# Reading an antibody interface on an Acidobacteriota zinc-finger domain

The starting design is an antibody Fv set against a putative zinc-finger domain-containing protein from Acidobacteriota.

Target: MNCKNVIREISDYIDGDLDLSVRQELERHLEHCTECKIVVDQTRMTVQLFCDSRPIELPGDVKSRLHDALRRNFGVKGH

Starting design: VH: QVQLQQSGPELVKPGASVKISCKASGYTFTSSSISWVKQRPGEGPEWIGRINPYSGRISSTGKFKDKATLTADKSSNTAYIHLSSLTSEDSAVYFCARRETGSDKIYWGQGTTLTVSS VL: DIQMTQSPASLSASVGEAVTITCRLSENIDDRLAWYQQKQGKSPQLLVYRASYLAEGVPSRFSGSGSGTQFSLKINSLQPEDFGTYYCQHTYDSIRTFGGGTKLEIK

Co-folded model of the target and the binder:
């Protein structure tokens, strides 16, 4: 498993719905790749912030691009 | 022992709403997502969506985005599906399910029968 | 949307025979394909995940294969308890769509 594959699997991993063999491969990769570990941890935090609290005020185009990216990758519920 | 206990059968009129519950026990409720599946009589299962009970994040098909609302209550270890603007097409058995962390096992609720009848 | 075509829709076979069920996808889903068995009145039960991994407790007469856009489930030496309906499900892109099903009747 390489770093590109981690990004593809990250939403299922965070949501606890990843096939056992894929989860095991991903977790082995995270033991040895600090960059991917940071990405996973930061993604958990970002999703938590959007789901638990009101969004911070951002310039309009930044907010729109961020919402589109989150919607594409994680299915973020409406605010 | 892991268990998903669903609420009892519902008989409702067209246009009404209903909320079906799925109470989890025997594991850490926030450790995995709860999925919902619809199955009409004589038809195959149809995946509605899932909710991560820790974050509240939902993934669902576009078919159900205006029909079904998924929620989770961490304090009661219960997931819910709210179905609105009911029609006869919504008559089905609804299942909740979860994937066990660290295995390939899937636990299913017993199913909840919804009948929409005038 | 990823389209799924499961075939055949129904199948009859005798105890001891081998059968093969197929699932075709409109897009490459790598190996992200599961197979379920469903008995009347019961919830679906996982047989195979990630195309070829047998779930715990599933008899070795079941095997899954394929990748990309075409997948198969094979049952060797069919047993009476194997009759029921079989469904593929893709597990790609956080969506979990089921195929249309294959009803297996034992003769």

Numbering runs sequentially along each chain, without an antibody scheme. The Fv sits over the target's G16–D19 loop and the helices on either side. Heavy R50, heavy R99 and light R96 form salt bridges within an acidic patch made of target D12, D15, D17 and D19. The light chain also reaches target R8, E9 and the stretch from L20 to E25, while CDR-H2 extends toward target V47 and Q48.

All structures and binding outcomes here come from computation, with nothing measured. Each variant is built on, and compared with, the incumbent: the best design so far.

## 1. Heavy R57H and heavy S59T

In CDR-H2, heavy R57 forms a salt bridge with target D15, packs against V47 and hydrogen bonds to the F74 backbone. Heavy S59 only grazes target D15.

The pair is predicted to be beneficial and gives a new incumbent. Heavy H57 hydrogen bonds to target D15 and nestles against D15, V47 and C51, while heavy T59 stays peripheral. Heavy R99 gains packing on target L18. A compact polar ring may suit this partly hydrophobic spot, though neither replacement is tested alone.

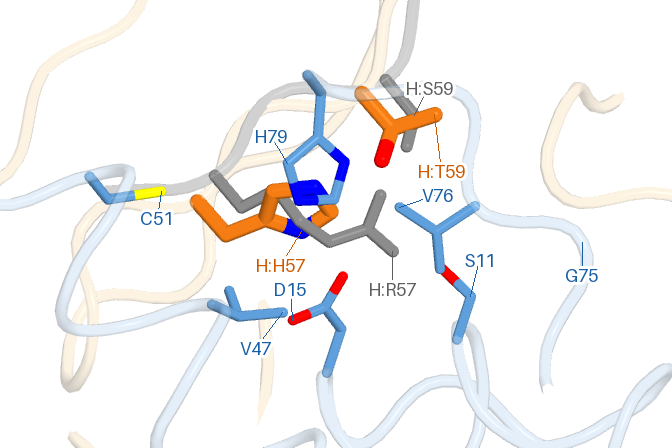
Heavy R57H and S59T near target D15, V47 and C51, with old side chains gray, new ones orange and target residues blue. Each close-up shows one of several predicted models, with close polar atoms joined by dashes; only those that persist from model to model count as bonds in the text.

## 2. Heavy S103K and light R96Q

Heavy S103 in CDR-H3 brushes target L20. Light R96 in CDR-L3 forms salt bridges with target D12 and D17 and hydrogen bonds to the D17 backbone.

The predicted effect is strongly deleterious, with no reliable placement of the Fv. Glutamine cannot balance the aspartates' charge, a plausible cause, although the lysine may contribute.

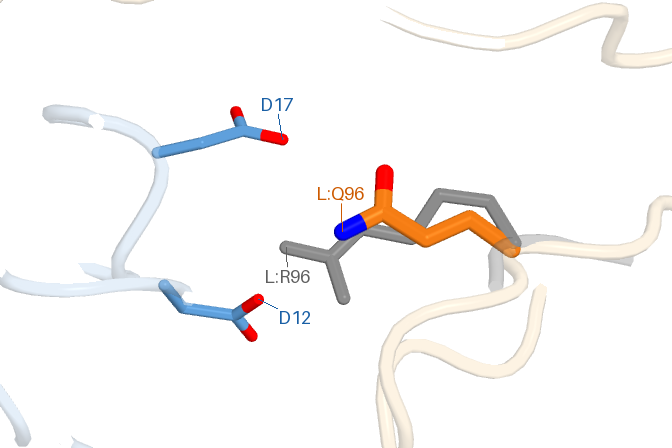
Light R96Q, overlaid on the incumbent's pose, beside target D12 and D17.

## 3. Heavy R99G and light D93L

Heavy R99 in CDR-H3 pairs with target D17 and D19 and packs against D17 and L18. Light D93 in CDR-L3 scarcely reaches target D12.

This variant is predicted to be highly deleterious, and its binding mode is unresolved. Glycine removes both charge and packing and may loosen the loop, making it the likelier culprit of the two.

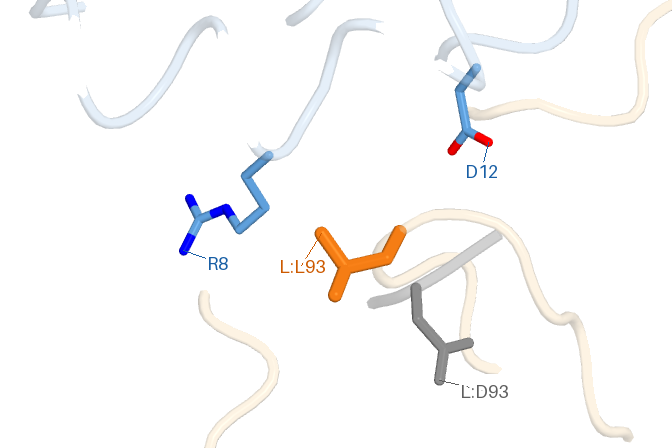
Light D93L, overlaid on the incumbent's pose, near target R8 and D12.

## 4. Heavy S32R and light R96L

Heavy S32 in CDR-H1 rests against target G16, and light R96 bridges target D12 and D17.

Together the replacements are predicted to be severely deleterious, and no dependable complex emerges. Both variants lacking light R96 fare this way, suggesting that its charge matters, though each has a second replacement. Here the new arginine could also crowd the target loop.

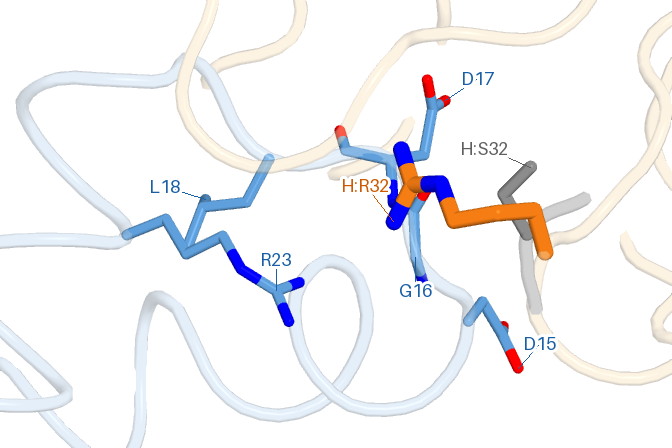
Heavy S32R, overlaid on the incumbent's pose, by target D15 through L18 and R23.

## 5. Heavy S103Y

Heavy S103 has only glancing contact with target L20.

Tyrosine is predicted to be neutral, so the incumbent stays. The ring hardly touches target L20 either, which probably explains the tolerance. Elsewhere, small gains, including light Y92 packing on target R8, accompany the loss of light Y49 packing on target L20.

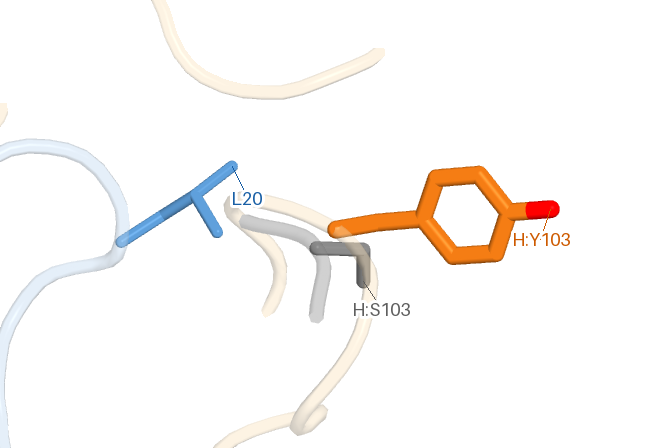
Heavy S103Y beside target L20.

## 6. Heavy Y54A

Heavy Y54 in CDR-H2 lies against target Q48.

Trimming it to alanine is predicted to be beneficial, and this variant becomes the incumbent. Alanine keeps only faint contact with target Q48, and no new interaction explains the gain. Perhaps the ring costs more to accommodate than its packing returns.

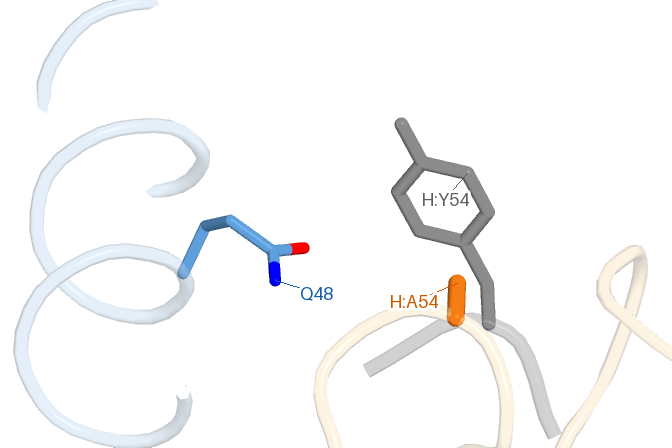
Heavy Y54A next to target Q48.

## 7. Heavy S103W and light D30F

Heavy S103 sits at the fringe of target L20, while light D30 in CDR-L1 forms a salt bridge with target R8.

The combination is predicted to be deleterious. Tryptophan remains marginal and phenylalanine finds no lasting partner. CDR-H3 gains hydrogen bonds to target L20 and R23, but heavy R99 loses its packing on target L18. Since heavy position 103 tolerates tyrosine, the missing salt bridge is the more probable cause.

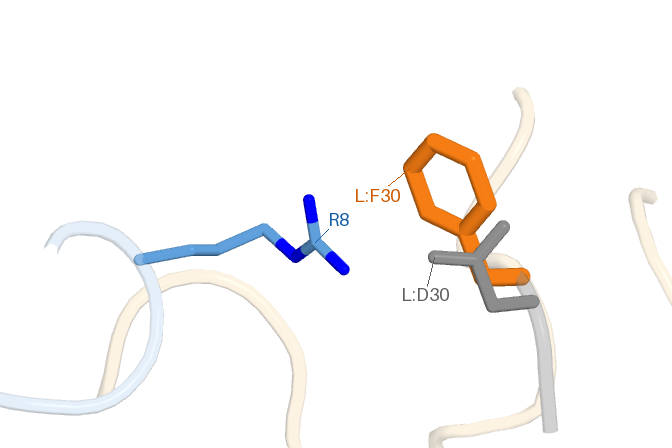
Light D30F and target R8.

## 8. Heavy S33A

Heavy S33 in CDR-H1 hydrogen bonds to the target D15 backbone through both its own backbone and its hydroxyl.

The prediction is neutral, leaving the incumbent in place. Alanine retains the backbone-to-backbone bond, so the hydroxyl appears dispensable.

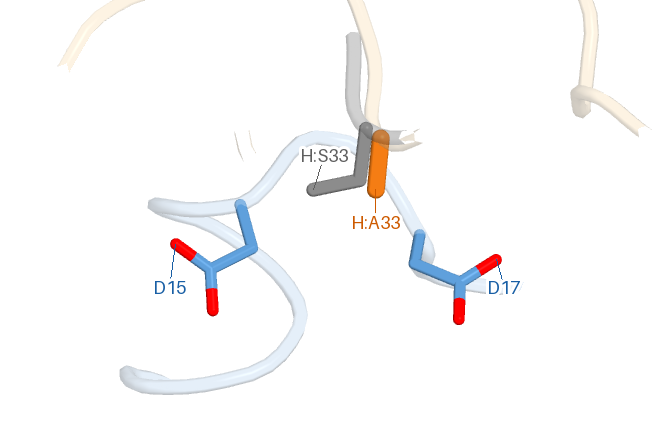
Heavy S33A near target D15 and D17.

## 9. Heavy S55Q and light Y49M

Heavy S55 in CDR-H2 packs against target Q48. Light Y49, a framework residue, lies on target D19 and L20.

These replacements are predicted to be neutral and are not kept. Glutamine packs on target V47 instead, and methionine holds only target D19. Heavy D104 gains a hydrogen bond to the target L20 backbone but approaches the like-charged D19, and some packing on target C51 and S21 disappears. Gains and losses seem to cancel.

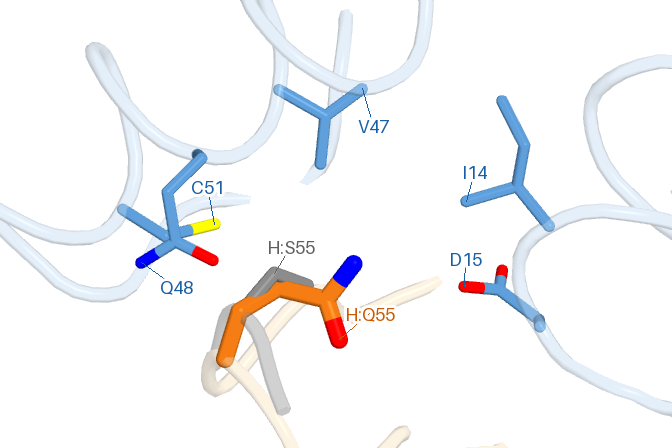
Heavy S55Q near target V47, Q48 and C51.

## 10. Heavy S33R and heavy H57W

Heavy S33 and H57 both hydrogen bond to target D15, and the histidine also packs against target D15, V47, C51 and L58.

A strongly deleterious effect is predicted, without a trustworthy docked structure. Either larger side chain could crowd target D15, and their effects cannot be separated.

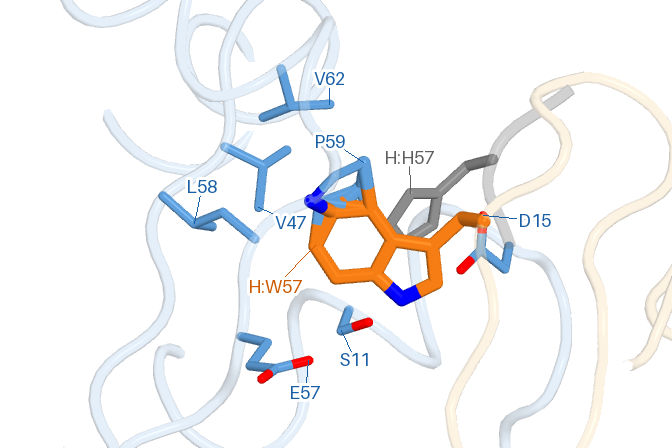
Heavy H57W near target D15, V47 and L58.

## 11. Heavy I58Y

In the incumbent, heavy I58 in CDR-H2 packs against target P55, I56 and E57.

This single replacement is predicted to be very deleterious. Tyrosine leaves those partners and only skims target K77 and G78. Heavy H57 loses its hydrogen bond and packing with target D15, bonding to the K77 backbone instead, and heavy R99 loses target L18. Heavy S33 and R50 gain packing on target D15, but the larger ring seems to disrupt the local fit.

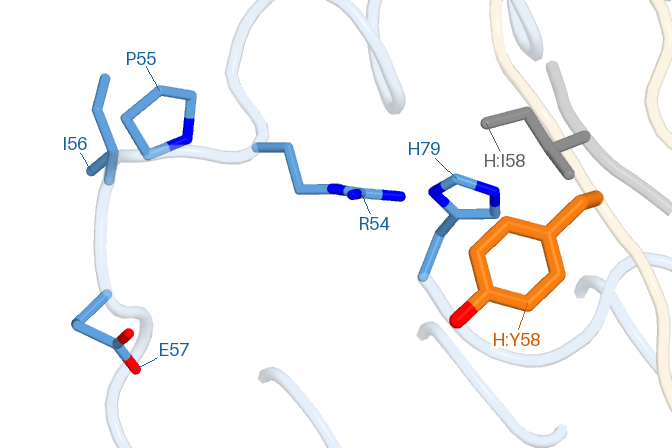
Heavy I58Y near target P55, I56 and E57.

## 12. Heavy S32Y and light R50L

Heavy S32 contacts target G16. Light R50 in CDR-L2 hydrogen bonds to target S21, packs on V22 and forms a salt bridge with E25.

The variant is predicted to be sharply deleterious, leaving the Fv's position uncertain. Leucine can make neither polar interaction, and tyrosine may be too bulky beside target G16, echoing the arginine in variant 4.

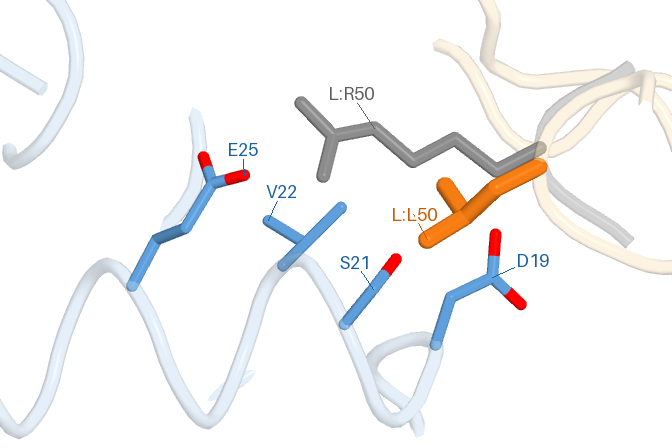
Light R50L, overlaid on the incumbent's pose, near target S21, V22 and E25.

## 13. Heavy S33R and heavy S103G

Heavy S33 holds the target D15 backbone, whereas heavy S103 has little contact with target L20.

Predicted to be highly deleterious, this pair yields no convincing complex. Heavy S33R is shared with variant 10, while alanine is tolerated there, suggesting that size matters even beside an acidic patch. Added flexibility from glycine could also contribute.

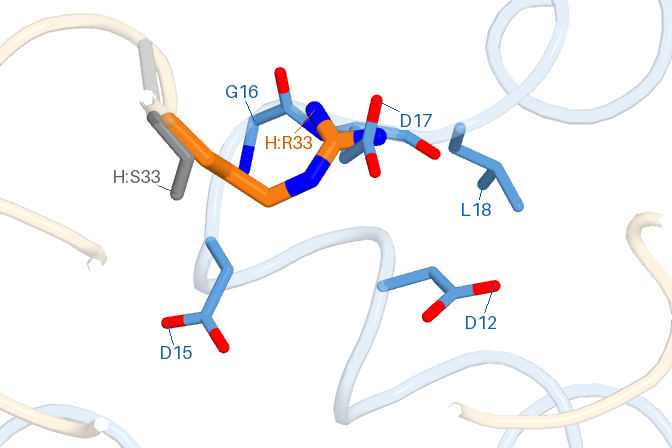
Heavy S33R, overlaid on the incumbent's pose, near target D12 and D15 through L18.

## 14. Heavy D104E and light Y49T

Heavy D104 in CDR-H3 just reaches target L20, and light Y49 packs on target D19 and L20.

The two are predicted to be beneficial and join the incumbent. Heavy E104 packs on target L20 and hydrogen bonds to the L20 and S21 backbone, despite lying near the like-charged D19. Light T49 only brushes target D19, and heavy T101 gains a backbone hydrogen bond to target R23. Threonine may clear room for the longer glutamate, so the credit is shared.

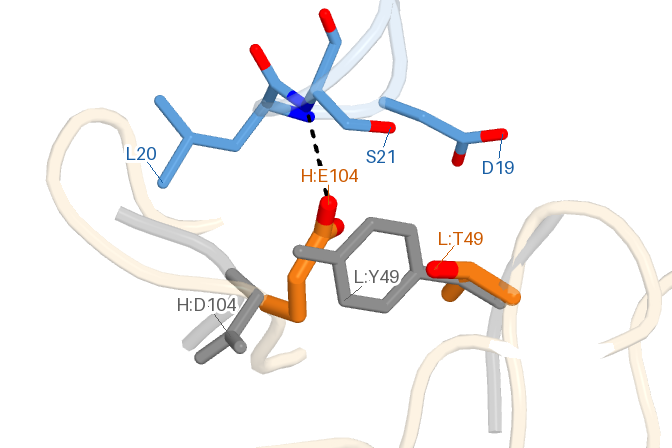
Heavy D104E and light Y49T around target D19, L20 and S21.

## 15. Heavy G56Y and light R50N

Heavy G56 in CDR-H2 is barely within reach of target C51. Light R50 engages target S21, V22 and E25.

This pairing is predicted to be deleterious. Tyrosine packs on target S53 and P55 and makes a backbone hydrogen bond with I56, and heavy R99 and E104 add contacts. Asparagine keeps the bond to target S21 but loses V22 and E25. That loss may outweigh the gains, consistent with variant 12, though replacing glycine could also strain CDR-H2.

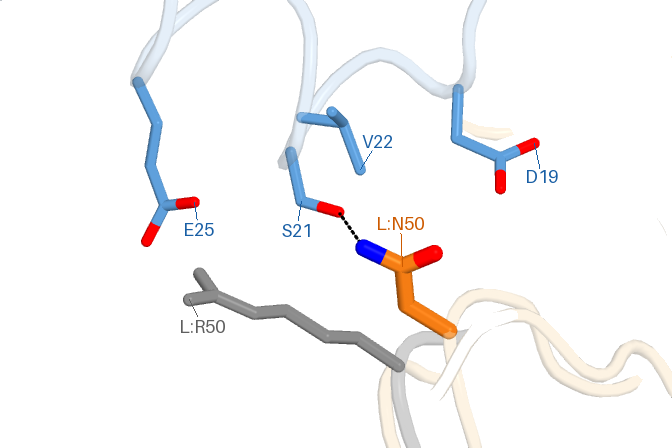
Light R50N near target S21, V22 and E25.

## What this target wants

Variant 14 is the overall best, carrying heavy Y54A, R57H, S59T and D104E with light Y49T. It is predicted to bind far better than the start, with moderate confidence in the modelled interface.

Final design: VH: QVQLQQSGPELVKPGASVKISCKASGYTFTSSSISWVKQRPGEGPEWIGRINPASGHITSTGKFKDKATLTADKSSNTAYIHLSSLTSEDSAVYFCARRETGSEKIYWGQGTTLTVSS VL: DIQMTQSPASLSASVGEAVTITCRLSENIDDRLAWYQQKQGKSPQLLVTRASYLAEGVPSRFSGSGSGTQFSLKINSLQPEDFGTYYCQHTYDSIRTFGGGTKLEIK

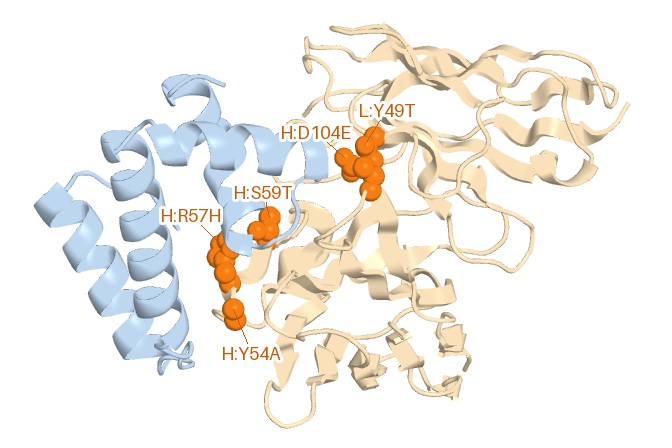
The final complex, target pale blue and binder pale orange, with side chains that differ from the start as orange spheres.

The predictions favor arginines at heavy 50, heavy 99 and light 96 to meet the target's aspartates, with heavy N52 hydrogen bonding to target I14 and D15. At the edges, they favor light R50 opposite target E25, light R32 opposite E9 and light D30 opposite R8. Heavy R50, heavy N52 and light R32 are never varied, so their case rests on contacts alone.

Fit matters alongside charge. The predictions favor small residues at heavy 32, 33 and 54, histidine at heavy 57, isoleucine at heavy 58, and glutamate at heavy 104 together with threonine at light 49. They disfavor tyrosine at heavy 58 and, on evidence from paired replacements, removing the charged anchors or adding bulk against target D15 and G16.